A tryptophan on a beta strand is the landmark of this site, on a Bet v I/Major latex protein domain-containing protein from Cuscuta. Around it lie a mix of charged, polar and aliphatic side chains, and the binder is an 85-residue minibinder that faces them with two helices. All structures and outcomes here are computed, so every effect on binding is an estimate that no experiment has checked.

Target sequence, possibly one domain of the protein: MRSSSPMAAGQEEVPEWIGKATAKLQGPKPHQVWSVLVEDFCNIHRWLPAVDDCWQVAGVKGEVGAVRCVATGGGKKLCNETLISVDHGARCLSYRALENNVGIHRYVSTMKVLPAAEGGGGDDEAPGCRIEWSYEADPLDGMSRERFDGLIRNHLDGMVENLEKTFPLNS

Starting binder: MEEERRERRERLREDIERARERIEFLKEMLEEREEAERESDGGGDGDEELREANEEFMMFLRMQLSSSREELREEIEALRAALRQ

Backbone model:
Amino acid sequence: MRSSSPMAAGQEEVPEWIGKATAKLQGPKPHQVWSVLVEDFCNIHRWLPAVDDCWQVAGVKGEVGAVRCVATGGGKKLCNETLISVDHGARCLSYRALENNVGIHRYVSTMKVLPAAEGGGGDDEAPGCRIEWSYEADPLDGMSRERFDGLIRNHLDGMVENLEKTFPLNS
Amino acid sequence: MEEERRERRERLREDIERARERIEFLKEMLEEREEAERESDGGGDGDEELREANEEFMMFLRMQLSSSREELREEIEALRAALRQ
């Protein structure tokens, strides 16, 4: 007897890939990191060393509906992404993938800036914070879940390095 | 004041070079897809969906190229204005 039960497939009933990477920063203040994520949404290559280029395609910078194009792979891999939510009070934004040649079918990412210590109210003028970068995606063509998680963490590590250089502790 | 203006001019020059490189990559990608489309046997009579997807992506590339050319023009004018100060 062959089983033909359609087990959950990634595209129909099983949630897509879900992942999260977190990093601590020592020098940058929460509002500095938040300003970077919002104000440089369409210039994120300045902060993500593995991104070759990024430019505004549509919308108003820093507002929901802004569209950026992100270029990787030596400038040959392109993905449009649109800002779908911005919560300045929670320091949380989300964006969704649109047209691309990188194998993305559905992809939503959320970035949060958090206090350095859990539960700590934190002085917003004190150095230190955390970045949480999470995603939900359908499997990408030609990509394993584990490799994709590694790429996200690698991006975040590079951003942390650049942020620490720009906002060093004791500056 | 002079240091801030110098930094702004340098940033503009960097952005201009980046936009020029981007425009060249976009042109190459568009040309490669246009050439590949000419070399196919019309994509066969049975795969109109693949042909339409390729045309949509070429339109996407043309939109990016147009946007990047506008950005380049604006940045060059900004640099000219900054140099007149």

In the starting model, the binder's first helix does the charged work. D15 forms a salt bridge with target R46, while R18 and R22 both pair with target D53. R18 also hydrogen bonds to target H45, and R22 lies against the tryptophan, W55. On the second helix, F60 rests on target L78, N80 and E99, and Q64 hydrogen bonds to target W55 and N80. Each candidate is built from the current lead and compared with it, beginning with this design.

The first candidate is L61->Q, and predicted affinity falls sharply. L61, on the second helix, only grazes target L78, yet with glutamine there the model finds no reliable placement for the binder. So small a contact hardly explains the loss. Perhaps the leucine helps hold the binder's helices together, a job that a polar amide does poorly.

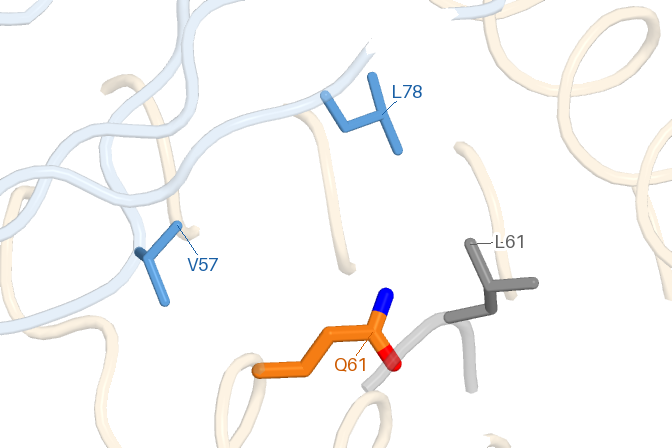
L61->Q near target V57 and L78, with the variant laid onto the earlier design's pose, the old side chain in gray, the new one in orange and target residues in blue. Each close-up shows one of several predicted models, with close polar atoms joined by dashes; the text goes by what most predictions agree on, which may be fewer bonds.

R11->K, on the first helix, gives a predicted loss. The arginine makes only glancing contact with target R46, and the lysine version cannot be docked with confidence. Both side chains are positive, so a change in net charge is not the cause, and the contacts leave this result unexplained.

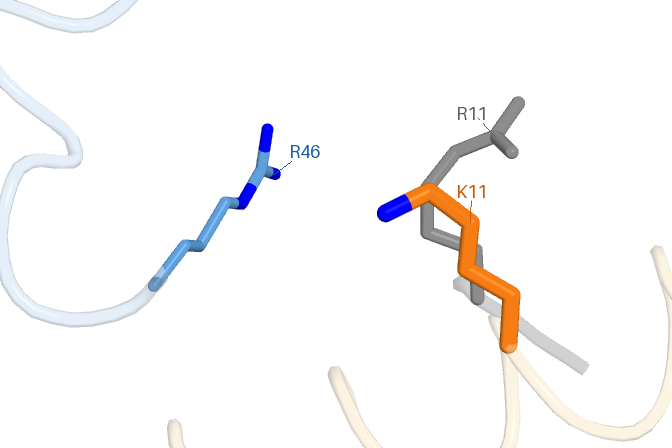
R11->K shown with target R46.

With E71->N on the second helix, predicted affinity is higher. The glutamate just brushes target W55, while the shorter, neutral asparagine lightly touches both W55 and Q56. Elsewhere, binder R18 no longer sits close to the like charge of target R46. The gain may come from that relief, or from an amide suiting this edge of the site better than a carboxylate. N71 is carried forward.

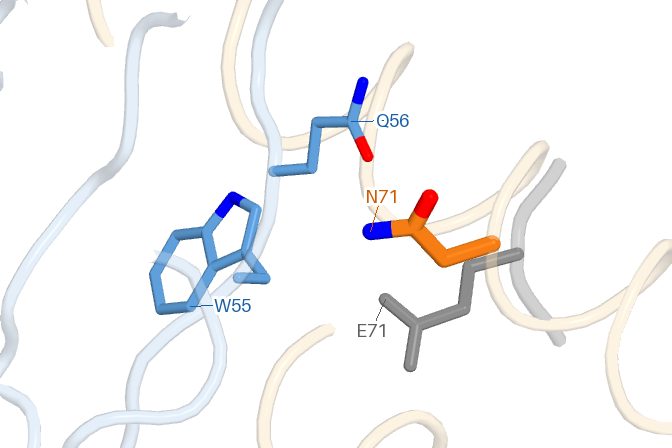
E71->N beside target W55 and Q56.

The next candidate, M63->Q, scores above the current lead. Methionine at this second-helix position lies against target V57. Glutamine is about as long and keeps that contact, and its amide adds a hydrogen bond to target N80. Gaining a polar partner without giving up the packing is a plausible source of the improvement. Q63 joins N71 in the current lead.

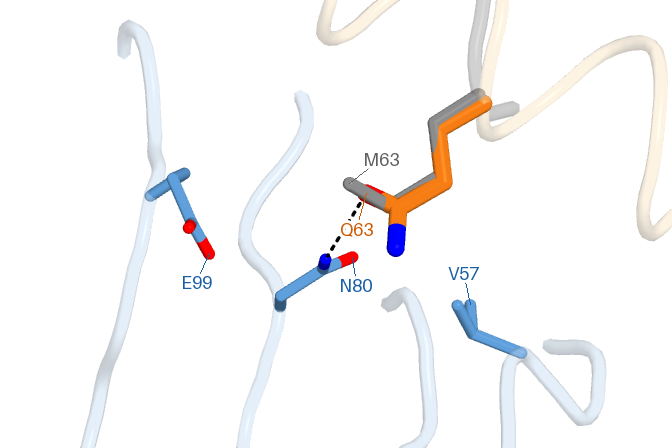
M63->Q among target V57, N80 and E99.

R22->E brings a large predicted loss. The arginine forms a salt bridge with target D53 and lies along W55, whereas the glutamate variant has no dependable binding pose. Reversing the charge would put one carboxylate next to another, probably turning attraction into repulsion, and the shorter side chain has less to offer the indole ring.

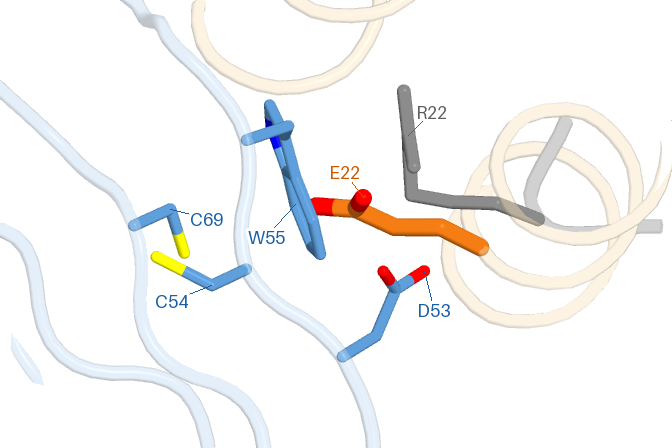
R22->E with target D53, C54, W55 and C69, the variant superimposed on the earlier design's pose.

Predicted affinity falls with F57->L on the binder's second helix. The phenylalanine rests against target N101, in a loop, and leucine barely reaches it. The neighbors shift too: binder F60 leaves target N80 and picks up N100 and N101, while binder Q64 loses both its hydrogen bond and its packing with W55. The larger ring seems to help keep this helix in register.

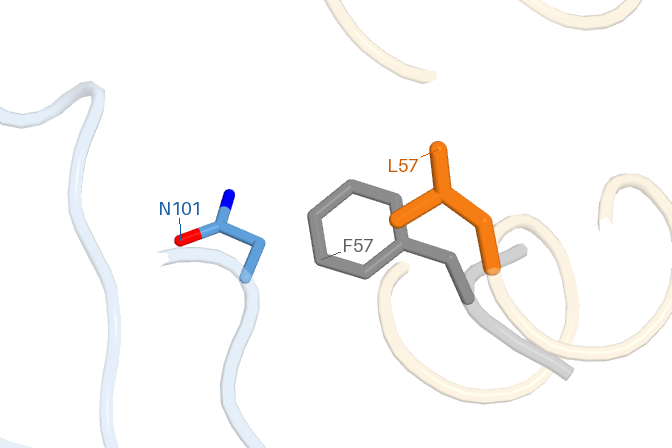
Binder swap F57->L next to target N101.

For F25->Q, on the first helix, predicted affinity is far lower. Phenylalanine covers target G75 and K76, and glutamine keeps only the contact with G75. A lysine's long hydrocarbon stem is a useful packing surface, so losing K76 may be what costs this candidate.

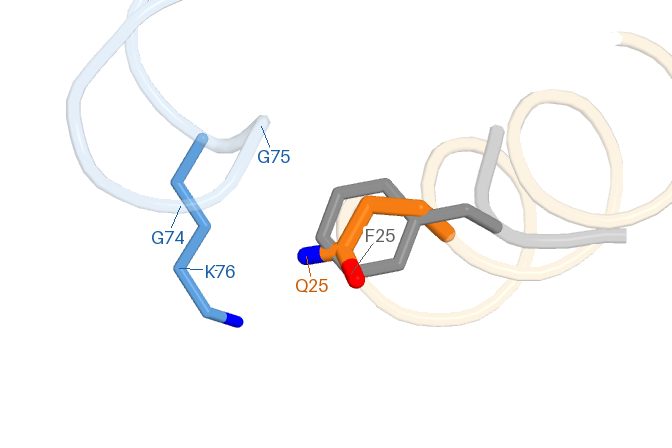
F25->Q alongside target G74, G75 and K76.

One candidate combines R11->Q, E34->Q and F60->L, and it scores far below the current lead. Beforehand, binder R11 sits near the like charge of target R46, E34 has no lasting contact with the target, and F60 spans target L78, N80 and E99. Afterward, the model cannot settle on a pose. Shrinking F60 puts the most packing at risk, which makes it the natural suspect, but these swaps cannot be separated here.

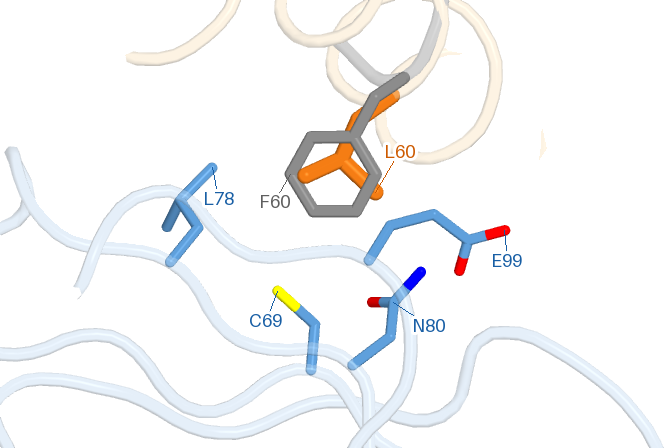
F60->L with target C69, L78, N80 and E99.

Taken together, F25->Q, Q63->N and Q64->I produce a steep predicted loss. Q25 only skims target G74, G75 and K76. N63, one methylene shorter than glutamine, holds on to neither target V57 nor N80. I64 still touches target W55, but it cannot hydrogen bond to W55 or N80, and the contact with C69 goes as well. Binder S68 takes over from S67 in hydrogen bonding to W55. Since F25->Q alone already carries a large predicted penalty, the cost of the other swaps is unknown.

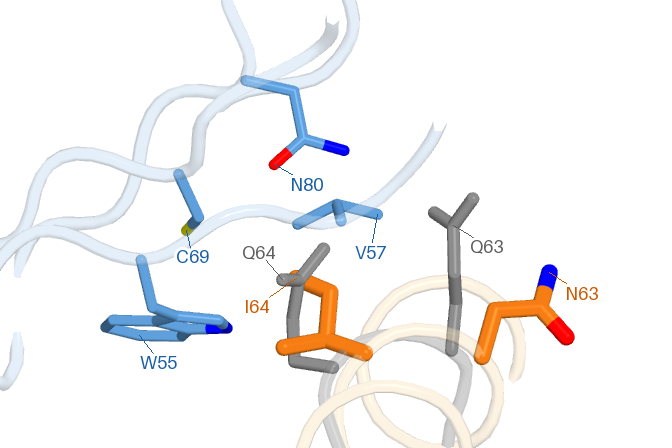
Q64->I and Q63->N among target W55, V57, C69 and N80.

The combination of R9->I, F25->T and E35->Q gives a predicted gain. Binder positions 9 and 35 make no persistent contact with the target before or after. T25 gives up target G75 but still packs against K76, the contact that glutamine fails to hold, perhaps by way of its methyl group. An aromatic ring is evidently not required here. The gain belongs to the set, since the other swaps could act through the binder's own structure, and all three enter the current lead.

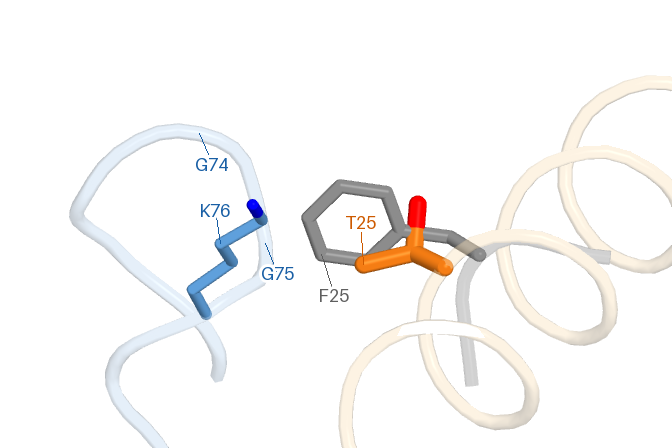
F25->T beside target G74, G75 and K76.

Q64->Y sends predicted affinity sharply down. Glutamine hydrogen bonds to target W55 and N80 and packs against W55 and C69. Tyrosine keeps the bond to N80 and lies against W55, L78 and N80, but loses the bond to W55 and the contact with C69. Meanwhile binder F60 comes off target L78 and N80, and binder Q63 comes off V57. The bulky ring appears to make its contacts at its neighbors' expense.

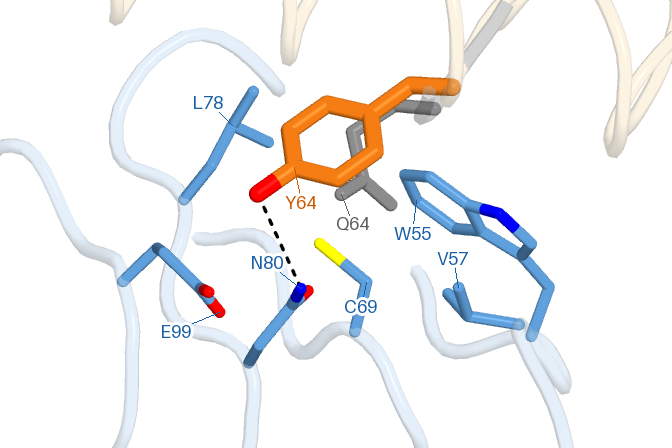
Q64->Y surrounded by target W55, V57, C69, L78, N80 and E99.

After E56->K on the binder's second helix, predicted affinity is essentially unchanged. The glutamate has no regular partner on the target, and lysine only just reaches target E99. Opposite charges look attractive on paper, but a fleeting, probably solvent-exposed encounter may be worth very little. The current lead keeps E56.

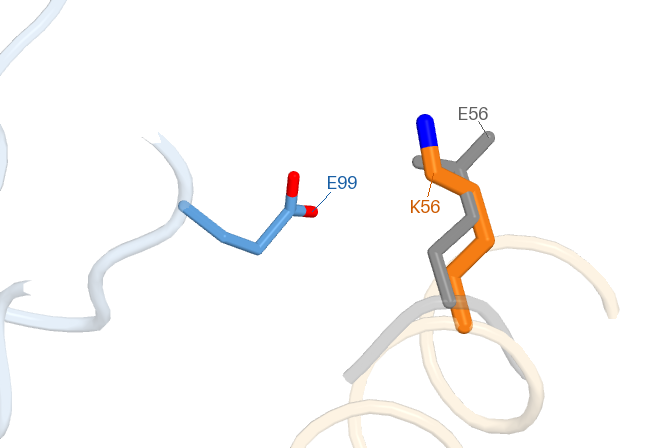
Binder swap E56->K near target E99.

R11->Q by itself scores about level with the current lead. In this background the arginine packs against target R46 despite their like charges, and glutamine keeps the packing while removing the charge. That brings no clear benefit, which suggests the repulsion costs little. It also leaves the predicted loss with lysine unexplained. R11 stays.

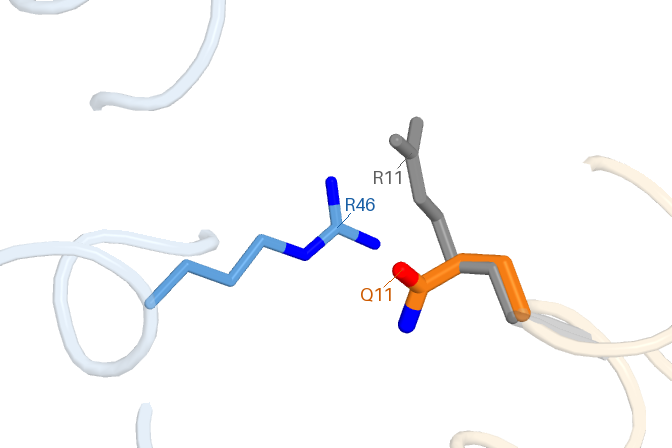
R11->Q next to target R46.

With R22->L, predicted affinity drops a long way. The salt bridge to target D53 is no longer possible, and no convincing pose emerges. Leucine could in principle pack against W55, and it brings no negative charge, so repulsion alone cannot account for the results at this position. The arginine's positive charge and reach probably matter in their own right.

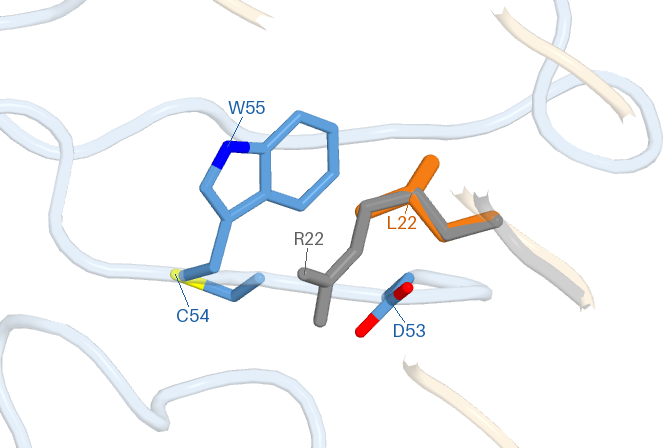
R22->L with target D53, C54 and W55, the variant overlaid on the earlier design's pose.

A candidate carrying R11->Q, G46->A and F60->L shows a large predicted loss. Q11 still packs against target R46, and binder position 46 stays clear of the target with either side chain. L60 retains target E99 but loses L78 and N80, which phenylalanine covers. Because R11->Q alone is neutral in this same design, suspicion again falls on F60->L, although an effect of G46->A on the binder's backbone cannot be excluded.

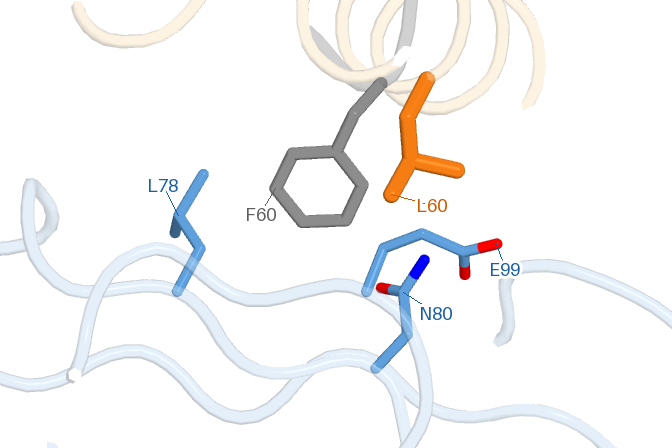
F60->L facing target L78, N80 and E99.

Predicted affinity is much lower when R11->E, R22->S and E32->Q are made together. In the current lead, R11 touches target R46, R22 engages target D53 and W55, and E32 has no stable contact. The variant cannot be placed reliably, so there is no evidence that E11 pairs with R46. Serine is too short and lacks the charge to stand in for R22, which fits the other swaps there, though it is not isolated here.

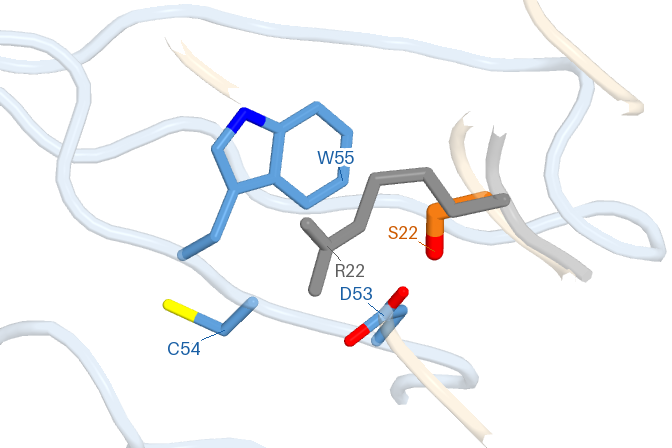
R22->S with target D53, C54 and W55, the variant placed onto the earlier design's pose.

The best design overall carries R9->I, F25->T, E35->Q, M63->Q and E71->N. Its predicted affinity is far higher than that of the starting binder, and its interface is modeled with confidence.

Final binder: MEEERRERIERLREDIERARERIETLKEMLEEREQAERESDGGGDGDEELREANEEFMMFLRQQLSSSRENLREEIEALRAALRQ

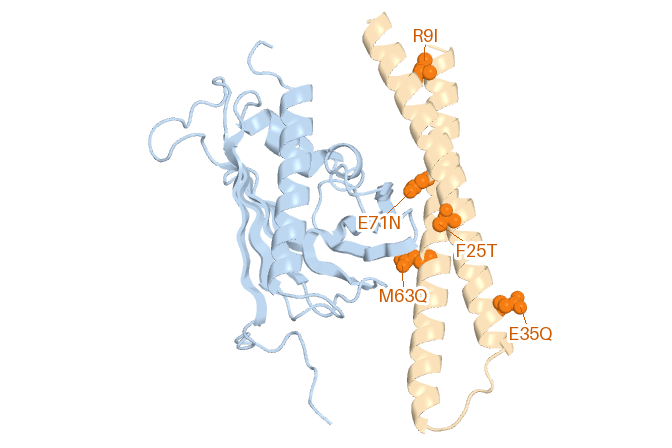
The whole final complex, with the target in pale blue, the binder in pale orange and the side chains that differ from the start as orange spheres.

On the binder's first helix, the predictions favor arginine at 22, pairing with target D53 and lying against W55. R18 also pairs with D53, and D15 with target R46, though neither is varied here. Position 25 appears to need a side chain that packs on target K76, as threonine and phenylalanine do.

On the second helix, they favor phenylalanine at 57 against target N101 and, on less direct evidence, at 60 across target L78, N80 and E99. Glutamine suits 64, where it links target W55 and N80. It also suits 63, against target V57, although its hydrogen bond to N80 is absent from the final model. Asparagine is preferred to glutamate at 71, and in the final model it hydrogen bonds to the backbone of target Q56.

The models argue against replacing R22 with an acidic or aliphatic residue, shrinking the phenylalanines at 57 and 60, crowding position 64 with tyrosine, and placing glutamine at 25 or 61 or lysine at 11. Reversing the charge at binder position 56, or removing it at 11, brings no predicted benefit.